Mutating a minibinder against Antitoxin

Target, Antitoxin: MENMTYSNFRSHLADALDRVVDDHQPILVTRQSGKPAVVMSLEDFKSYEETAYLMASANNATRLNQAIQQLEKKKGKIKGLIEE

Starting binder: QSKMSKALKKLRKSTRDYKKASESGDDEEFVSAALQLLKNFESFEASTGASKPSSSEFKEAAKKLR

Predicted complex (target, then binder):
């Protein structure tokens, strides 16, 4: 992750924001006496939120487990008939 | 390019591919896309320096495909 001090980020704000948005390049902004912050594009943030939602969804986990079971049944049947 | 920027690009693509595959009705395509999504999500979490990645039933299911 790209690092910038608060002072450097402030001095080059427009260029830093352009890189964040156009290059999809998140920036870690560090402060001398504060906690660091991450700057990322709204597009990237929304994409991450959507993925995190999918990963946390019980409905998606159920659909995935069902699909796995169907594939294992197909492969297990074929494998059982051949490798018996 | 940073490792995080590269990981975000891969994550965006795999999320779109997963959503498309979920609509296709093809179980093999859906499972393959889910595995790729998990791989790219773990890579992204690693690139942030997160000490504890999220745990979920989805992640556990996808890990069985390894």
């Amino acid at each position: 992750m790209e690092n910038m001090t608060y002072s450097n980020f402030r001095s080059h704000l427009a260029d830093a924001l352009d890189r964040v948005v156009d290059d999809h390049q998140p920036i870690l902004v560090t402060r001398q006496s504060g906690k660091p912050a991450v700057v990322m594009s709204l597009e990237d943030f929304k994409s991450y939120e959507e993925t995190a939602y999918l990963m946390a969804s019980a409905n998606n986990a159920t659909r995935l487990n069902q699909a796995i079971q169907q594939l294992e049944k197909k492969k297990g049947k074929i494998k059982g008939l051949i490798e018996e | 390019q940073s490792k995080m920027s590269k990981a975000l690009k891969k994550l965006r693509k795999s999320t779109r591919d997963y959503k498309k595959a979920s609509e296709s009705g093809d179980d093999e395509e859906f499972v393959s896309a889910a595995l790729q999504l998990l791989k790219n999500f773990e890579s992204f979490e690693a690139s942030t320096g997160a000490s504890k990645p999220s745990s979920s039933e989805f992640k556990e299911a996808a890990k069985k495909l390894r």

Every structure and outcome here is a computed prediction, with no binding measurement behind it.

1. If the M4I + L38M + F41L variant were made, would it be expected to lose grip? In the starting binder, our first template, M4 rests on target M1 and P26, L38 grazes target M55, and F41 lies against target Y48, T51 and M55. Yes, its grip is predicted to loosen, so the template stays. The variant cannot be placed reliably on the target, leaving no contacts to explain the loss.

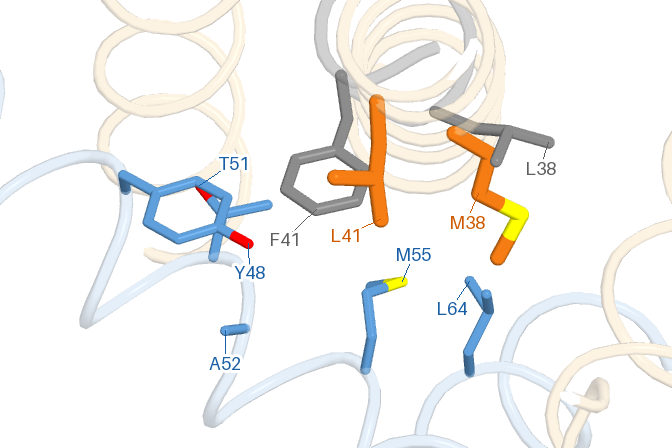
F41L and L38M near target Y48, T51 and M55, with old side chains gray, new ones orange and target residues blue. In every panel, a dashed line is a polar contact in that particular model; the description keeps to bonds found in a majority of the models.

2. Is M4I + R12K predicted to make the binder stick better? Besides M4, this replaces R12, which touches target S47, hydrogen-bonds to target H24 and forms a salt bridge with target D44. No, predicted binding stays roughly where it was, and neither mutation is kept. I4 retains target P26, while K12 retains target D44 and S47 but loses H24. Preserving the positive charge may be enough.

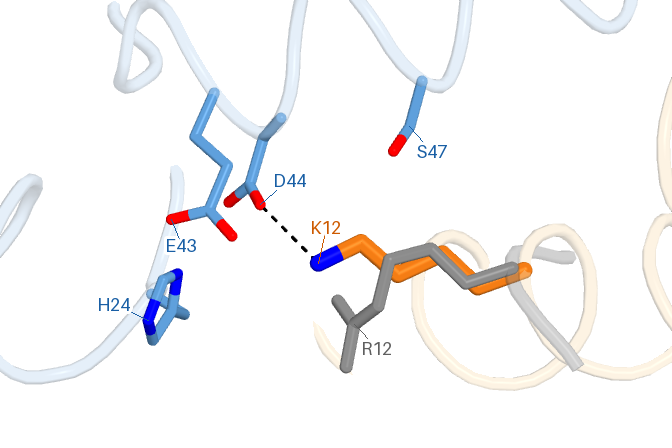
R12K beside target H24, D44 and S47.

3. Is it true that D27G + L37V is predicted to bind more poorly than the template? In the binder's second helix, D27 meets target A67 and L71, and L37 meets target T51 and M55. Yes, weaker binding is predicted, and the pair is dropped. No dependable bound structure emerges. Glycine and valine both suit helices less well than the residues they replace, so either could be responsible.

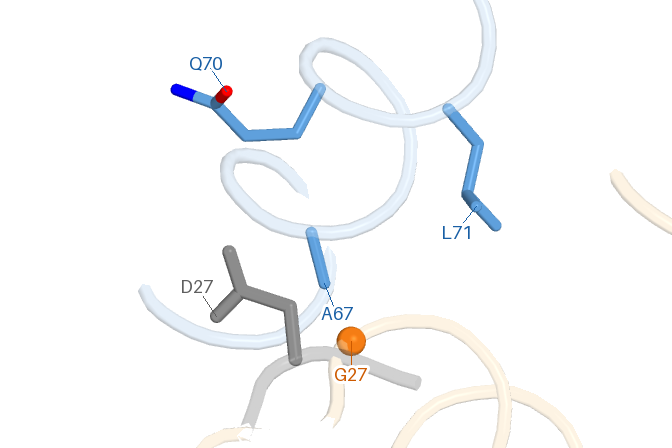
D27G beside target A67, Q70 and L71.

4. Would you expect R12K + F41L + K59V to destabilise the complex? Binder R12 pairs with target D44, F41 covers target Y48, T51 and M55, and K59 leans on that same methionine. No, computed stability is about the same, and the template stands. K12 keeps the salt bridge, L41 still reaches target Y48 and M55, and V59 touches the methionine too. The replacements seem to do much the same jobs.

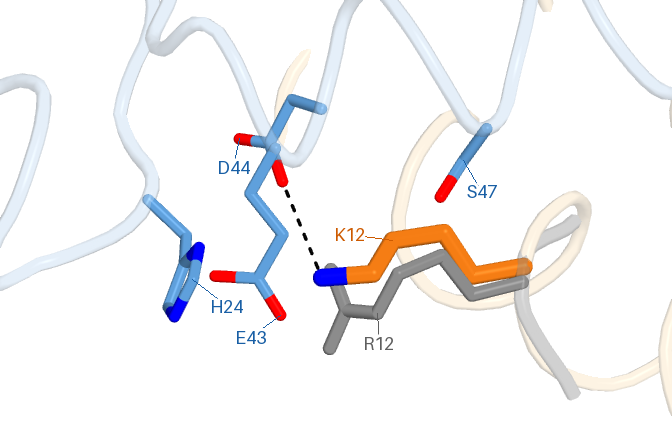
R12K with target H24, E43, D44 and S47.

5. Up, down, or flat: computed binding after L8N + T15N? In the binder's first helix, L8 sits against target P26 and D44, while T15 touches target E50 and hydrogen-bonds to target T51. Down, by prediction, so both are discarded. The variant's placement is too uncertain to read contacts from. Asparagine is polar and a poor helix former, which may harm both packing and fold.

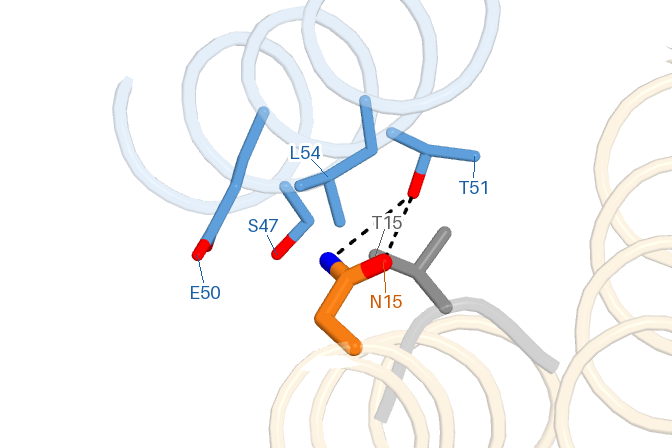
T15N near target E50, T51 and L54.

6. Would an S2H + K59W + A62L variant be expected to lose grip? Binder S2 skims target M1, E2 and Q25, K59 rests on target M55, and A62 scarcely reaches target L64. No, its predicted grip stays the same, as does the template. H2 settles on target Q25, W59 adds a hydrogen bond to the target M55 backbone, and L62 only brushes target L64 and I68. Binder L37 and F58 lose target M55, perhaps offsetting the gains.

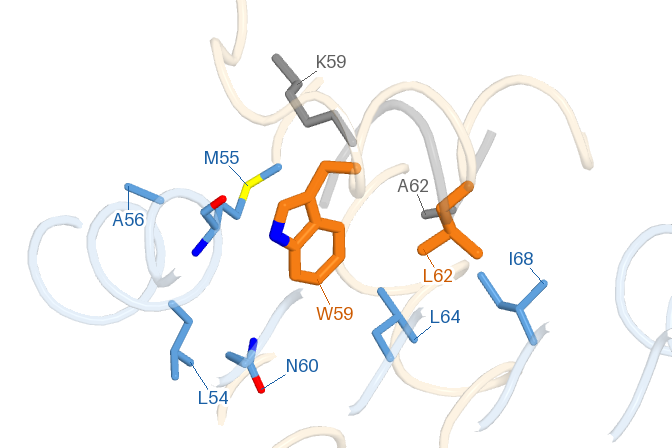
K59W and A62L near target M55, L64 and I68.

7. Is Y18F + S47L + K52N predicted to help the binder stick? Its Y18 lies on target L54, while its S47 and K52 have no lasting partners on the target. Yes, predicted binding improves, and this becomes the template. F18 contacts target L54 and N60, L47 grazes target M1, and N52 grazes target Y48 and A52. Shedding the hydroxyl may suit the ring's nonpolar neighbour, but the mutations' effects cannot be separated.

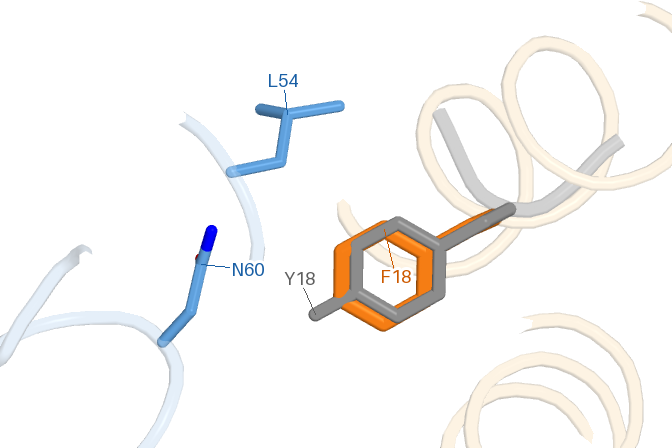
Y18F beside target L54 and N60.

8. Is M4I + A62L expected to bind more poorly than the new template? Binder M4 contacts target M1 and P26, and A62 only just reaches target L64. No, it is predicted to bind more strongly, and both mutations carry forward. I4 keeps target P26, L62 nestles against target L64, and binder E45 gains a hydrogen bond to target Y48. Leucine may fill a gap, though each mutation appeared earlier without a gain, so context probably matters.

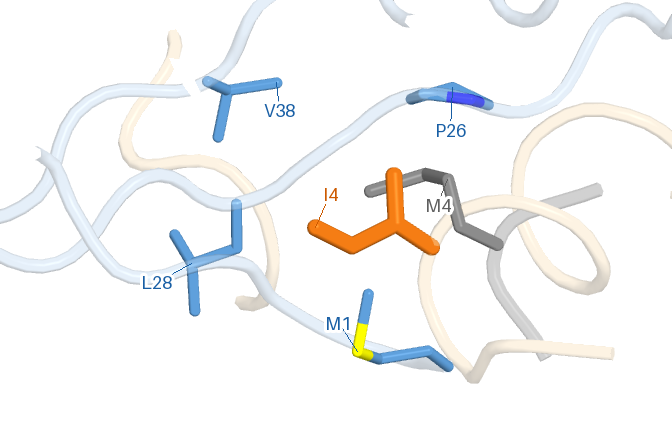
M4I near target M1, P26 and V38.

9. Would you expect F41V + F44M to destabilise the complex? Binder F41 now spans target Y48, T51, A52 and M55, and F44 touches target M40 and Y48. No, modelled stability is much the same, and the template is retained. V41 keeps only target M55, and M44 merely skims target Y48. The reduced contacts do not explain this tolerance, but neither ring appears essential.

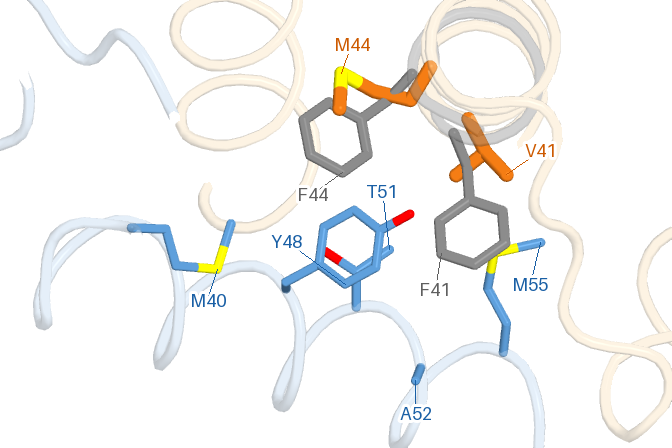
F41V and F44M near target M40, Y48 and M55.

10. Up, down, or flat after I4V + E45I, given that binder I4 rests on target P26 and E45 lies against and hydrogen-bonds to target Y48? Predicted binding is flat, and neither mutation is adopted. V4 still meets the proline, while I45 loses the hydrogen bond and hardly reaches the tyrosine. That bond may be worth little, or new contacts elsewhere, such as binder A34 with target L64, may compensate.

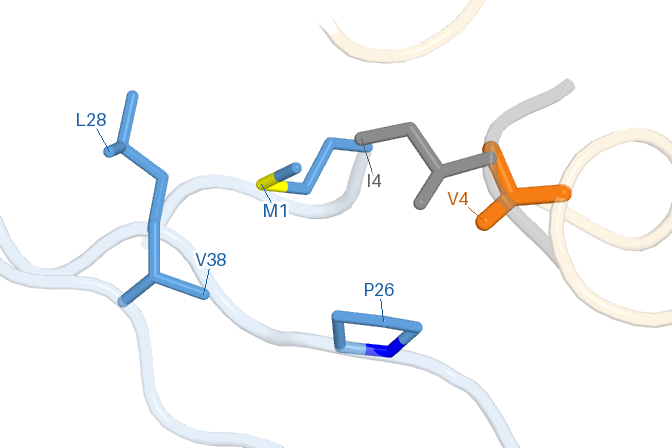
I4V near target P26, L28 and V38.

11. If S2A + F30V + A61M were made, would the modelled grip loosen? Binder F30 presses on target R63 and L64, S2 brushes target M1 and Q25, and binder A61 brushes target L64, N65 and I68. Yes, a looser grip is predicted, and the template stays. A2 has no regular partner, V30 keeps the ring's partners and adds target A67, and M61 lies against target A61, L64, N65 and I68. These contacts offer no clear explanation, though valine may fill the space less well than phenylalanine.

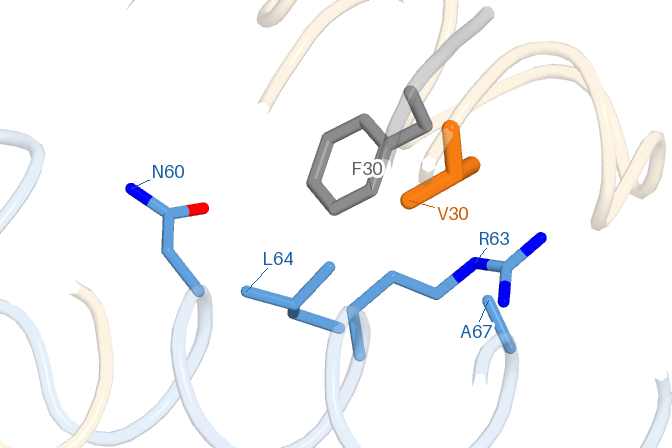
F30V beside target R63, L64 and A67.

12. Is L38P + A61S predicted to make the binder stick better? Both binder residues make only light contact, L38 with target M55 and A61 with target L64, N65 and I68. No, computed binding worsens, and the pair is set aside. P38 meets target M55, and S61 touches target L64 and hydrogen-bonds to target N65, but binder L37 loses target T51. Proline lacks a backbone hydrogen-bond donor and may distort the second helix.

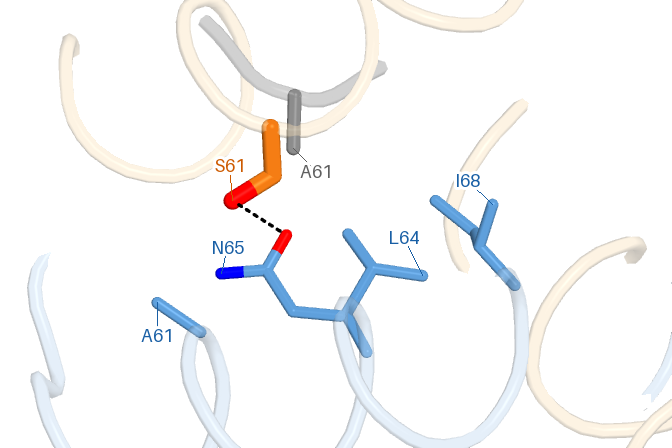
Binder A61S near target L64, N65 and I68.

13. Is L11G + L37R expected to be a poorer binder than the template, whose L11 contacts target Y48 and T51 and whose L37 contacts target T51 and M55? Yes, it is predicted to be far poorer and is rejected. No trustworthy bound arrangement is found. Both leucines cover one largely nonpolar patch, where glycine probably leaves a hole and arginine introduces an unpaired charge, though their separate costs are unknown.

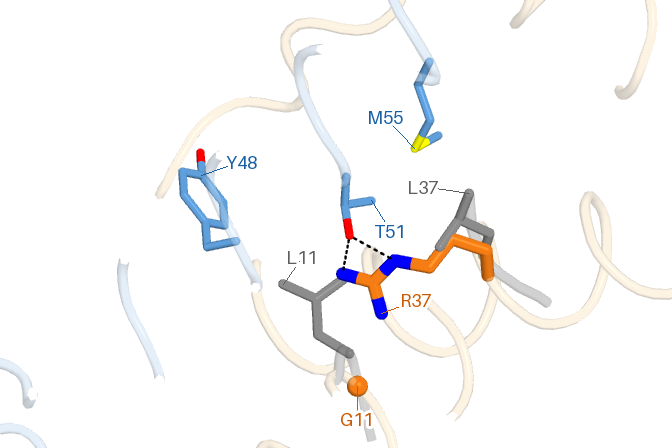
L11G and L37R around target Y48, T51 and M55.

14. Would you expect F30Q + L37Y to destabilise the complex, with binder F30 sitting on target R63 and L64, and L37 on target T51 and M55? Yes, the modelled complex is less stable, so the template holds. Q30 touches target A67 instead, and Y37 keeps only target M55. The binder shifts, losing its salt bridge to target D44 and its hydrogen bond to target T51. Added polarity at position 30 or bulk at 37 could be unseating it.

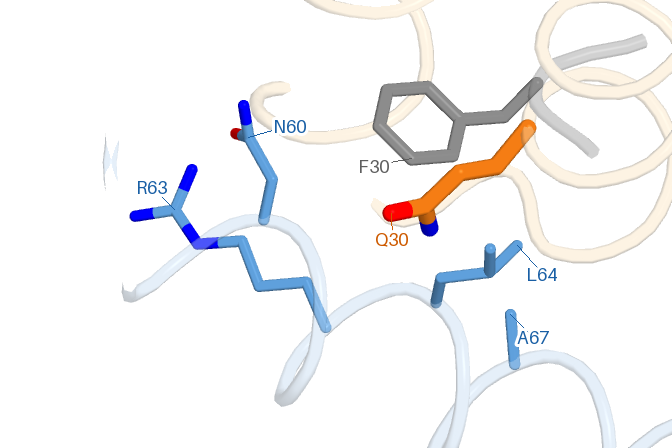
F30Q beside target R63, L64 and A67.

15. Up, down, or flat: computed binding after S5A + R12K? In this template, S5 skims target H24, Q25 and P26, while R12 forms salt bridges with target E43 and D44 and hydrogen-bonds to target S47. Up, by prediction, making this the template. A5 keeps the same light contacts, and K12 pairs with target D44 and rests on target S47. The contacts do not explain the gain. Alanine may steady the helix, and R12K appeared in two flat rounds, but neither mutation is tested alone.

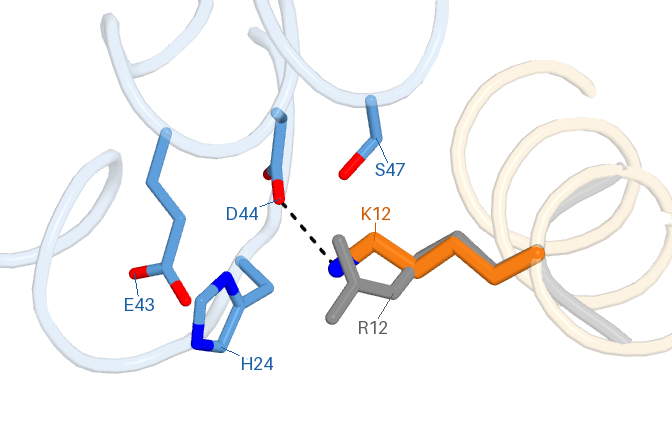
R12K near target E43, D44 and S47.

16. Would an E57Q + L62F variant be expected to lose grip? Binder E57 scarcely meets target A61, and L62 sits against target L64. Yes, its computed grip loosens, and it is not kept. Q57 touches target A61 and hydrogen-bonds to the target A56 backbone, while F62 reaches target L64, I68 and I82. However, binder S56 loses its hydrogen bond to the target M55 backbone, and binder E45 and A50 lose packing against target Y48. Accommodating the larger ring may disturb the fit elsewhere.

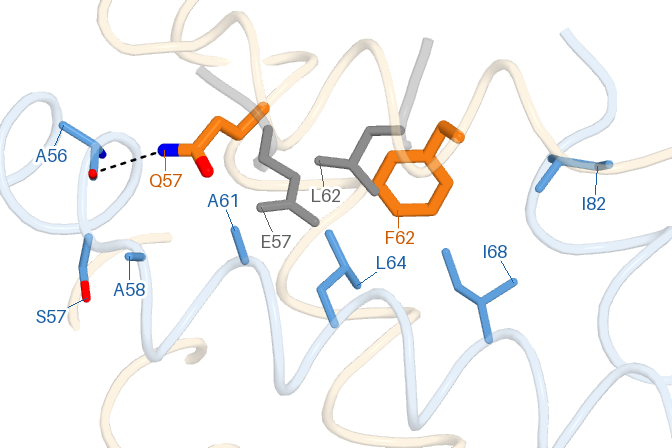
E57Q and L62F near target A56, A61, L64, I68 and I82.

17. Is L11Y + L35I + L62M predicted to improve sticking? Binder L11 touches target Y48 and T51, L35 touches target L81, and L62 touches target L64. No, predicted binding is much worse, and the leucines stay. All the replacements keep those partners, and Y11 adds target S47 and a hydrogen bond to the target Y48 backbone. Binder S56 again loses its bond to target M55. Tyrosine may crowd position 11, but the contacts do not account for so large a drop.

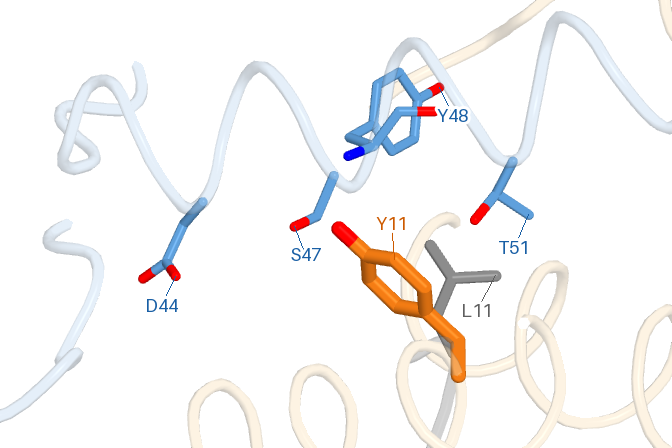
L11Y beside target S47, Y48 and T51.

18. Is it true that K19P + D27H is predicted to bind more poorly than the template? Binder K19 forms a salt bridge with target E50 and touches target L54, while D27 pairs with target R63 and lies along target A67, Q70 and L71. Yes, weaker binding is predicted, so the template is unchanged. P19 makes no consistent contact, and H27 keeps the packing without the salt bridge. Losing either charge pair, or kinking the first helix with proline, could explain it.

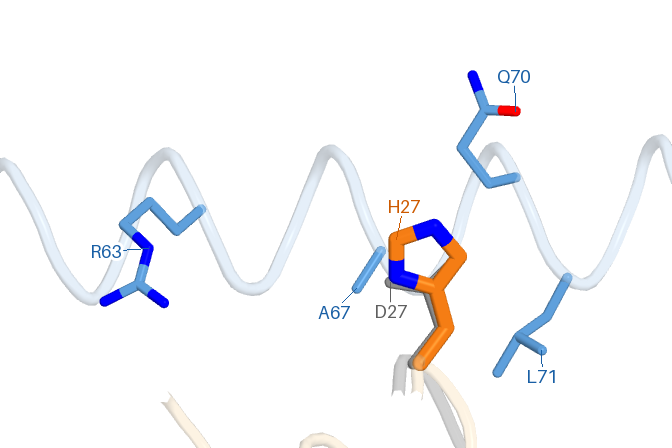
D27H near target R63, A67, Q70 and L71.

The best design is the template from round 15, carrying M4I + S5A + R12K + Y18F + S47L + K52N + A62L. It is predicted to bind far better than the starting binder, and its interface is modelled with confidence.

Final binder: QSKIAKALKKLKKSTRDFKKASESGDDEEFVSAALQLLKNFESFEALTGASNPSSSEFKEALKKLR

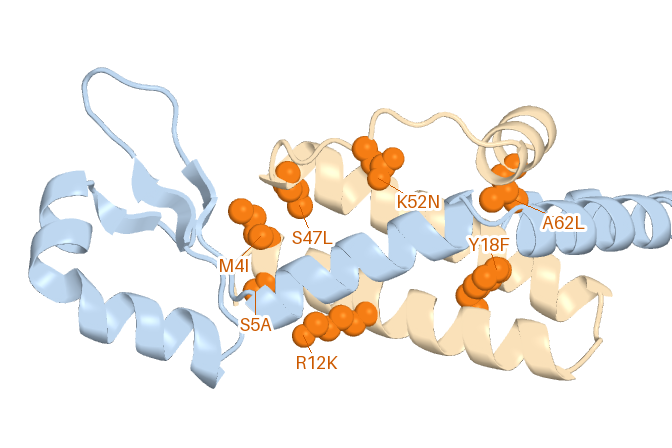
The final complex, with the target pale blue, the binder pale orange and side chains that differ from the start as orange spheres.

The predictions favour a nonpolar binder face along the target's helices, although mutations always came in groups, so preferences at single positions are inferences. Leucines at binder positions 11 and 37 suit the patch formed by target Y48, T51 and M55. Binder F18 covers target L54, while binder F30, F58 and L62 gather around target L64. Toward the ends, binder I4 and L8 cover target P26, and binder V31, L35 and L65 meet nonpolar residues from target A67 to I82.

Around this face, the favoured design has complementary charges: binder K12 with target D44, K19 with target E50, D27 with target R63, and E28 with target K77. Binder T15 supplies a hydrogen bond to target T51. Binder positions 41, 44, 45 and 59 appear more forgiving, having accepted different nonpolar side chains in some combinations.

The predictions disfavour combinations that put proline or glycine into the binder's helices, make its position 8 polar, shrink F30, replace L11 or L37, or exchange L62 for phenylalanine or methionine. They favour preserving the overall fit above simply adding contacts, since several variants gain partners yet are predicted to bind more weakly.